The antibody in this study covers a patch of exposed strands, short helices and a loop on a cold shock domain-containing protein from a Chloroflexota bacterium. Aromatic side chains lie across this surface, surrounded by mostly positive charges. Nothing here is measured experimentally: all structures and binding effects are computational predictions.

Target sequence: MLLVSPRSATMLRVVNLPSRTDRATCRSLFGKRLEVPVTTGTIKKVVADRGFGFIAAEDAKEYFFHRGGLDSSLDFDRLTGGERVEFEIEASAKGPRANRVRSA

Starting antibody Fv: VH: EVQLVESGGGLIQPGGSLRLSCVVSGFTVSKKEMSWIRQAPGKGLEWVSVILSDGDTFYADSVKGRFTISRDSSQNTLYLQMNSLRAEDTAVYYCARERYKGVAWGQGTLVTVSS VL: DIQMTQSPSPLSASVGDRVTITCQASQDVSDSLNWYQQKPGKAPKLLIHDASTLQAGVPSRFSGSGSGTDFTFTISSLQPEDIATYYCQQMDYPESTFGGGTKVEIK

In silico complex, binder last:
């Protein structure tokens, strides 16, 4: 059964992240830290004038991203939809969103 | 030269309905993000609703279920259908094109909800 | 919705004073924070977007800083024409939200 959800309030078990240190740091240094989940998907929609968009992830969920959540490998102004990406799922008051979005 | 001109405001009793219009020139309202923002007399700005380029809509909690944003490409017009109006909906209603690098505003239309 | 808390409100200052207004978001909004000026009877005017980027034609005495949840707007030397109400707005989500406003008056 194909389950397509345009927006999901999936709660991540990401309790505490180090400052802006990469995933590698999260995996290696301190035993009380949760590993941040990484997933892949395809940019579904770009709302260029507002600076945000949506990713259709491999988990059949849709994730919101803001241009401030893009990694340096991506330029928001060049996104058109269809780009393959990897990203971290970040907890937010309005539900999970994509962060550290990068080319896959 | 972008212009946004709101109309349709007026005096209405609680529980009544009004439809606001925003006639746009200088760009095509279809395929653009368009917003309504309101300001009660003597109060601050309150975001009300947005319609995205693909037709997706979002609403402030205070108006969900009562207000509907829409547009008509043939008339280059944005609408706000307001139902079940309450005294707290009294405000000047602005239509706007909100872009993260700049915002175009109309001059507003006053809605007064009073017995 | 994301709550935006502005302070002070109101604010009285003299011409030439440095004016500082703060805005606090109820959650991280990254740099997606705008500042507006509104004069009586007029629509708001965008001064600063992305927390610190001045709009074209905005005088350099206006500035903004901050990221995440805490943001500051500064007028380095208040001029008579700067008498207005100032609003912050987050645009990190489709549902943008505004602060309560800060009315700046000459004392």
């Amino acid at each position: 059964m194909l389950l397509v959800s345009p927006r999901s309030a999936t709660m991540l078990r990401v309790v505490n992240l180090p400052s802006r240190t990469d995933r590698a740091t999260c995996r290696s240094l301190f035993g009380k830290r949760l590993e941040v989940p990484v997933t892949t998907g395809t940019i579904k929609k770009v709302v260029a004038d507002r600076g945000f968009g949506f990713i259709a992830a491999e988990d059949a969920k849709e994730y919101f991203f803001h241009r401030g959540g893009l990694d340096s490998s991506l330029d928001f102004d060049r996104l058109t939809g269809g780009e393959r990406v990897e990203f971290e799922i970040e907890a937010s008051a309005k539900g999970p969103r994509a962060n550290r979005v990068r080319s896959a | 030269e972008v212009q946004l001109v709101e109309s349709g405001g007026g005096l209405i009793q609680p529980g009544g309905s009004l439809r606001l219009s925003c006639v746009v020139s200088g760009f095509t309202v279809s395929k653009k993000e368009m917003s309504w923002i309101r300001q009660a007399p003597g109060k601050g700005l309150e975001w009300v609703s947005v319609i995205l380029s693909d037709g997706d809509t979002f609403y402030a909690d205070s108006v969900k279920g009562r207000f509907t944003i829409s547009r008509d490409s043939s008339q280059n017009t944005l609408y706000l259908q307001m139902n079940s109006l309450r005294a707290e909906d009294t405000a000047v209603y602005y239509c706007a094109r909100e872009r993260y690098k700049g915002v175009a505003w109309g001059q507003g239309t006053l809605v007064t909800v009073s017995s | 919705d994301i709550q935006m808390t502005q302070s002070p409100s109101p604010l009285s200052a003299s011409v030439g004073d440095r004016v500082t207004i703060t805005c606090q978001a109820s959650q991280d909004v990254s740099d997606s924070l705008n500042w507006y000026q509104q004069k009586p009877g007029k629509a708001p005017k965008l001064l600063i977007h992305d927390a610190s980027t001045l709009q074209a034609g905005v005088p350099s005495r206006f500035s903004g800083s901050g990221s995440g949840t805490d943001f500051t707007f500064t007028i380095s030397s208040l001029q008579p024409e700067d008498i207005a109400t100032y609003y912050c707005q987050q645009m990190d989500y489709p549902e943008s939200t505004f602060g309560g406003g800060t009315k700046v008056e000459i004392k």

Antibody residues carry H: for the heavy chain or L: for the light chain, while unprefixed residues belong to the target. Numbering runs sequentially along each chain. The starting antibody is the first lead, and each mutant is built from and compared with the current lead.

The first mutant changes H:leucine 52 to asparagine and H:tyrosine 100 to phenylalanine. The predicted outcome is a large loss of affinity. In the lead, H:Leu52 in CDR-H2 rests on Phe52, while H:Tyr100 in CDR-H3 forms a backbone hydrogen bond with Asp49 and lies against Asp49, Arg50, Gly51 and Arg67. The mutant has no reliable modelled pose, so its contacts cannot explain the loss.

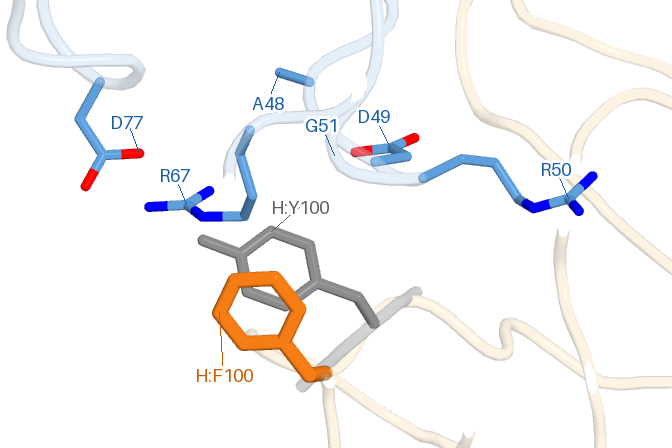
H:Tyr100 to phenylalanine near Asp49, Arg50 and Arg67, with the old side chain gray, the new one orange and target residues blue. Dashes in these pictures mark polar contacts in a single prediction; the description keeps to bonds found in a majority of the models.

Changing L:serine 32 to alanine and L:glutamate 95 to glutamine gives roughly a tie with the current lead in predicted binding. A hydrogen bond to His66 and a salt bridge to Lys94 dwindle to faint contacts. A new bridge from H:Lys32 to Asp49 may compensate, but the lead is unchanged.

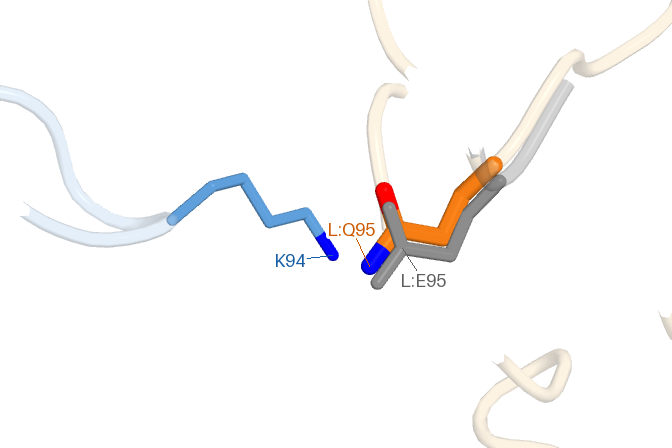
L:Glu95 to glutamine beside Lys94.

With H:glutamate 33 to valine and H:serine 53 to glycine, one would expect tighter binding. H:Glu33 in CDR-H1 sits close to the similarly charged Asp49; valine packs against Asp49 and Arg50, plausibly relieving repulsion. Position H:53 makes no lasting contact either way. Arg50 gains a salt bridge from H:Glu98 and a hydrogen bond from the L:Met91 backbone, while H:Arg97 loses its bridge to Asp49. Both mutations enter the lead.

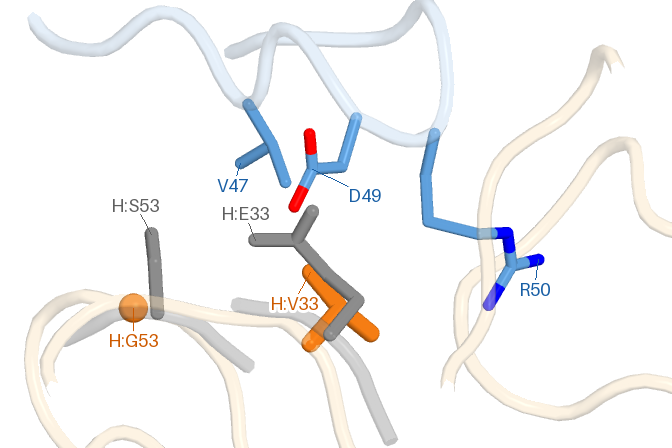
H:Glu33 to valine and H:Ser53 to glycine, with Val47, Asp49 and Arg50.

For L:serine 30 to tyrosine with L:aspartate 92 to leucine, the prediction is a gain of affinity. The CDR-L1 serine only grazes His66 and Gly68, whereas tyrosine spreads over His66, Gly68, Gly69 and Arg97 and hydrogen-bonds to Asn99. Glycines leave room for a ring to approach the backbone, which may explain the fit. Leucine in CDR-L3 trades a salt bridge with Arg97 for packing on Phe64. The pair is carried forward.

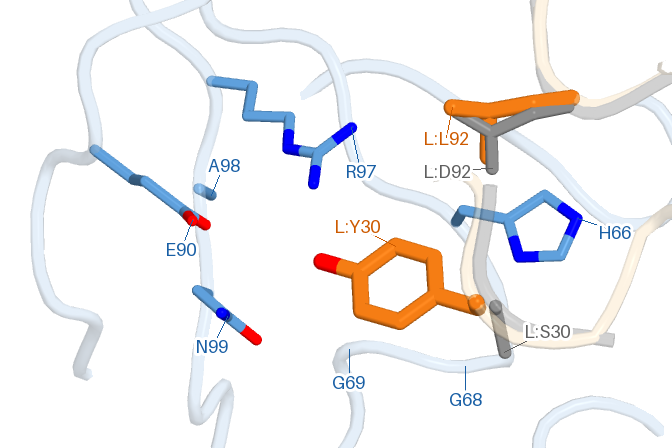
L:Ser30 to tyrosine and L:Asp92 to leucine, with His66, Gly68, Gly69, Arg97 and Asn99.

When H:lysine 32 to arginine is paired with L:tyrosine 30 to asparagine, the predicted advantage goes to the current lead. Either basic residue at H:32 merely brushes Asp49. Asparagine replaces the ring's broad contact with a hydrogen bond to His66, probably a poor exchange.

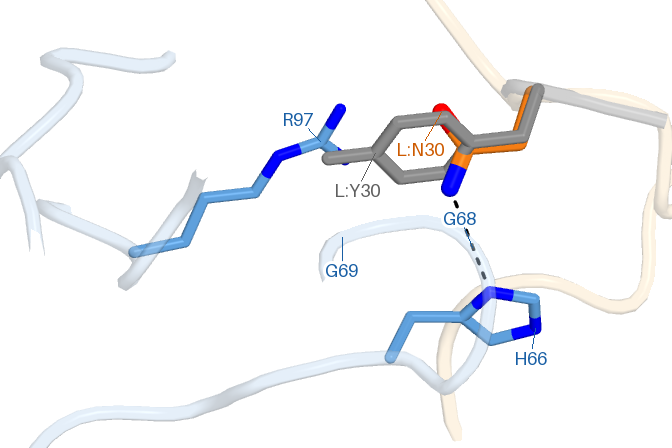
L:Tyr30 to asparagine near His66 and Arg97, with the old binder overlaid on the new pose.

A mutant carrying H:arginine 97 to proline and L:aspartate 50 to glutamate is expected to bind far more weakly. Glutamate preserves the CDR-L2 salt bridge to Arg67, and H:Arg97 has little direct contact to lose. However, H:Tyr100 loses its backbone bond to Asp49 and its packing on Arg50 and Gly51, suggesting that proline distorts CDR-H3.

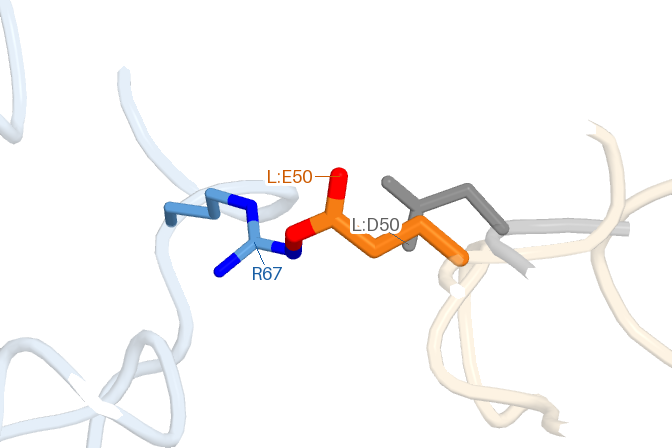
L:Asp50 to glutamate beside Arg67.

Next come H:tyrosine 100 to proline and L:aspartate 50 to glutamine, with a predicted loss of affinity. Proline, which has no amide hydrogen, touches Asp49 but loses the backbone bond and the ring's other contacts. Neutral glutamine still meets Arg67 but cannot form a salt bridge. Either change could be costly.

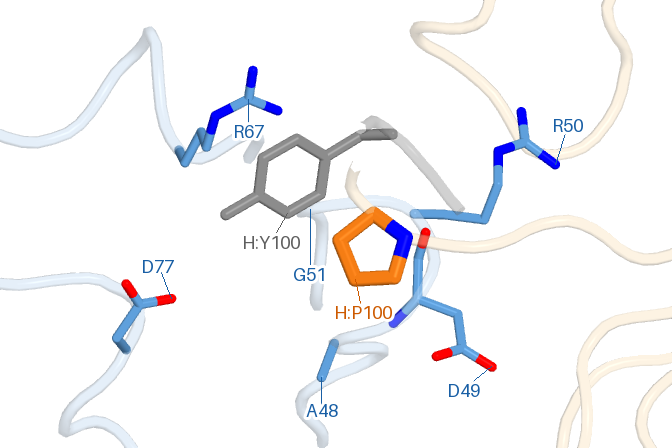
H:Tyr100 to proline near Asp49, Arg50, Gly51 and Arg67.

Against H:arginine 99 to aspartate plus L:methionine 91 to arginine, the current lead holds a large predicted advantage. Both positions keep their contacts, but H:Asp99 now touches the acidic Asp49 and L:Arg91 the basic Arg50. Repulsion between like charges is a plausible cause.

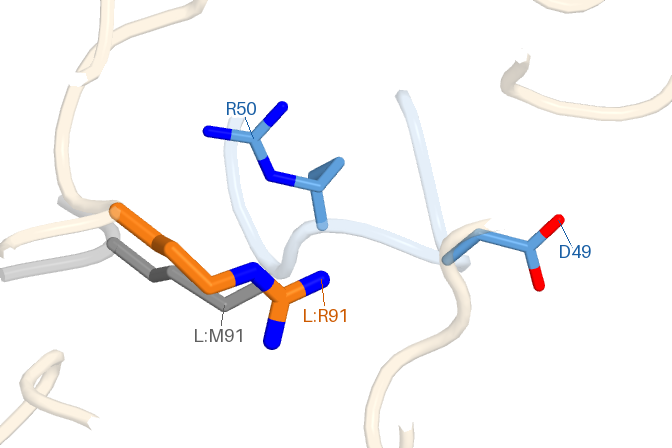
L:Met91 to arginine near Asp49 and Arg50.

Combining L:tyrosine 30 to aspartate with L:methionine 91 to arginine should, by prediction, weaken binding greatly. Aspartate forms a salt bridge with Arg97 but gives up the ring's packing and its bond to Asn99. L:Arg91 again puts positive charge beside Arg50, and the bridge from L:Asp50 to Arg67 disappears.

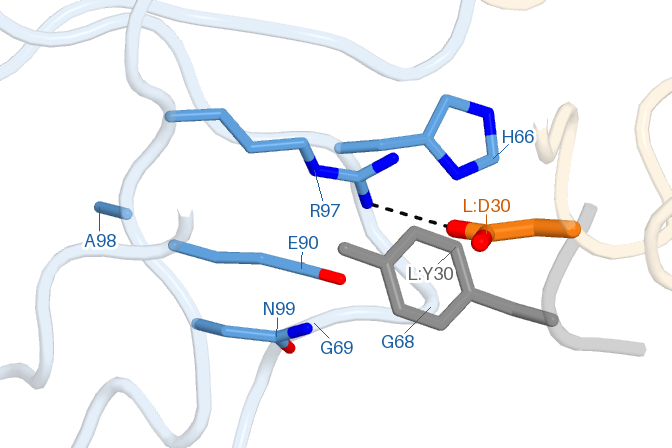
L:Tyr30 to aspartate near His66, Arg97 and Asn99.

For H:tyrosine 100 to glutamate and L:aspartate 28 to glutamine, the computed result is lower affinity. Glutamate keeps the backbone bond to Asp49 and pairs with Arg67, but loses contact with Gly51. Arg67 also loses L:Asp50, so one bridge simply replaces another. Glutamine retains the backbone bond to Arg97 and removes a like charge near Glu90, evidently without offsetting the losses.

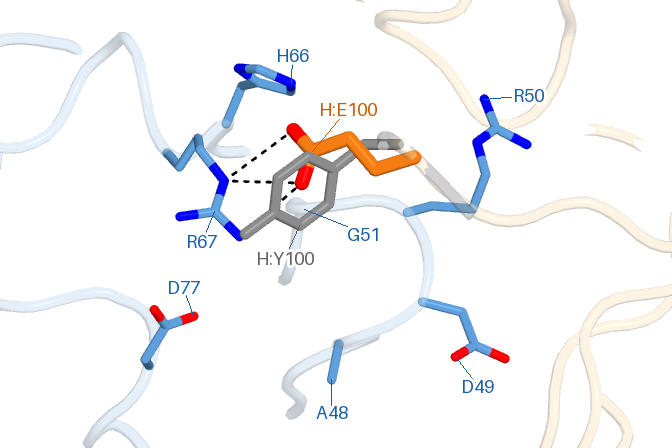
H:Tyr100 to glutamate near Asp49, Arg50, Gly51 and Arg67.

Setting L:tyrosine 30 to threonine and L:aspartate 50 to glutamate against the current lead, predicted binding favors the lead. Threonine scarcely reaches His66 and Arg97. Since glutamate keeps the bridge to Arg67 and L:Asp31 adds another, the missing ring is the likelier cause.

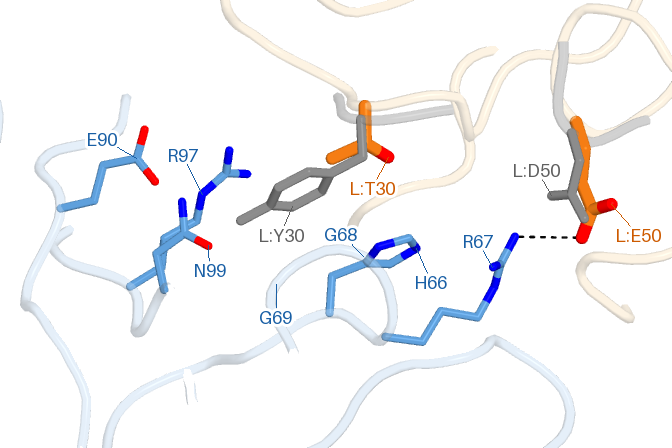
L:Tyr30 to threonine and L:Asp50 to glutamate, with His66, Arg67 and Arg97.

With H:leucine 52 to phenylalanine and H:aspartate 56 to asparagine, one would expect much weaker binding. Phenylalanine keeps leucine's contacts with Val47 and Phe52 and adds Arg50, but asparagine abandons the salt bridge to Lys45. Light-chain contacts with Lys94, Asn99 and Phe64 also drop away, hinting that the pose shifts.

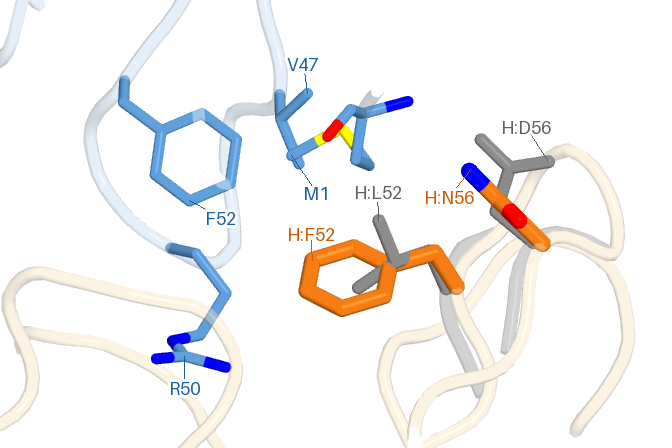
H:Leu52 to phenylalanine and H:Asp56 to asparagine, with Val47, Arg50 and Phe52 and the old binder overlaid on the new pose.

The pairing of L:tyrosine 30 to serine with L:methionine 91 to arginine brings a predicted drop in affinity. Serine makes no steady contact where the ring lay, and neighboring L:Asp28 loses its backbone bond to Arg97. Once more, L:Arg91 sits beside the positive Arg50.

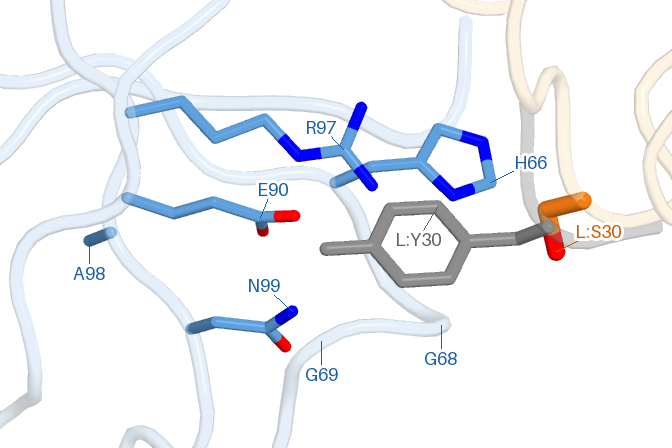
L:Tyr30 to serine near His66, Gly68, Gly69 and Asn99.

With H:phenylalanine 58 to tyrosine and L:leucine 92 to aspartate, the predicted advantage goes to the mutant. H:Tyr58 just reaches Phe54, where phenylalanine makes no steady contact. L:Asp92 keeps His66 and restores the bridge to Arg97, while L:Pro94 picks up the Phe64 contact that leucine leaves. L:Gln27 also gains a hydrogen bond to Ser92. This reversal suggests that the earlier gain owed more to L:Tyr30 than to leucine, though neither is tested alone. Both mutations join the lead.

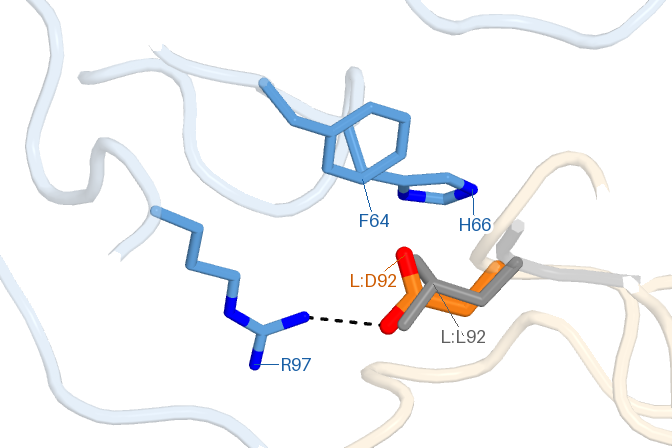
L:Leu92 to aspartate, with Phe64, His66 and Arg97.

A mutant with H:arginine 99 to serine and L:tyrosine 30 to aspartate is expected to bind far less tightly. Serine hardly touches Asp49, against which arginine packs. Aspartate bonds to His66 and Arg97 but leaves Gly68, Gly69 and Asn99 uncovered, again suggesting that polar contacts do not replace the ring.

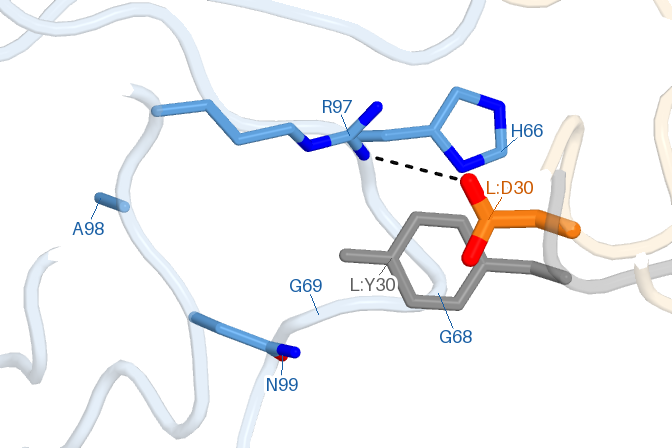
L:Tyr30 to aspartate near His66, Gly68, Gly69, Arg97 and Asn99.

The best design overall carries H:Val33, H:Gly53, H:Tyr58 and L:Tyr30, with L:Asp92 back as it began. It has a confidently modelled interface and is predicted to bind far better than the starting antibody.

Final antibody Fv: VH: EVQLVESGGGLIQPGGSLRLSCVVSGFTVSKKVMSWIRQAPGKGLEWVSVILGDGDTYYADSVKGRFTISRDSSQNTLYLQMNSLRAEDTAVYYCARERYKGVAWGQGTLVTVSS VL: DIQMTQSPSPLSASVGDRVTITCQASQDVYDSLNWYQQKPGKAPKLLIHDASTLQAGVPSRFSGSGSGTDFTFTISSLQPEDIATYYCQQMDYPESTFGGGTKVEIK

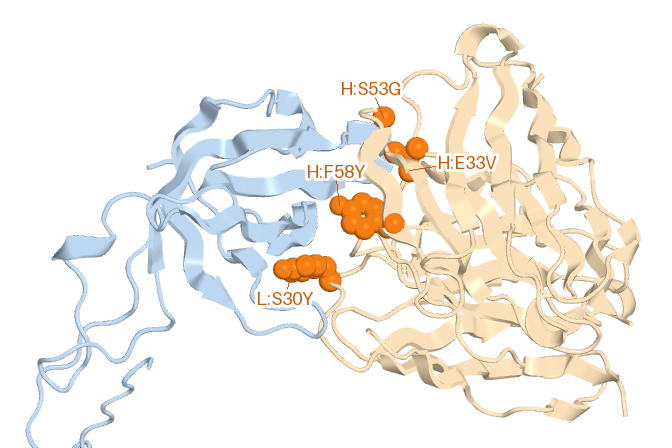
The final complex, with the target pale blue, the binder pale orange and side chains that differ from the start as orange spheres.

For this target, the predictions favor broad packing combined with matched charges, although paired mutations leave individual contributions uncertain. They favor tyrosine at L:30 over His66, Gly68 and Gly69, and tyrosine at H:100 against Arg50, Gly51 and Arg67, with its backbone bonded to Asp49. Near Asp49 and Arg50, they favor a small nonpolar residue at H:33, arginine at H:99 and neutral methionine at L:91. H:Leu52, L:Tyr93 and L:Pro94 supply nonpolar cover for Phe52 and Phe64.

Acidic side chains meet the surrounding positive charges: H:Asp54 and H:Asp56 at Lys45, H:Glu98 at Arg50, L:Asp50 at Arg67 and L:Asp92 at Arg97. L:Asp1 and L:Glu95 pair with Lys94, though the latter bridge appears dispensable. The predictions argue against small polar residues at L:30, replacing H:Tyr100 or H:Leu52, proline at H:97 or H:100, and placing an acid beside Asp49 or a base beside Arg50.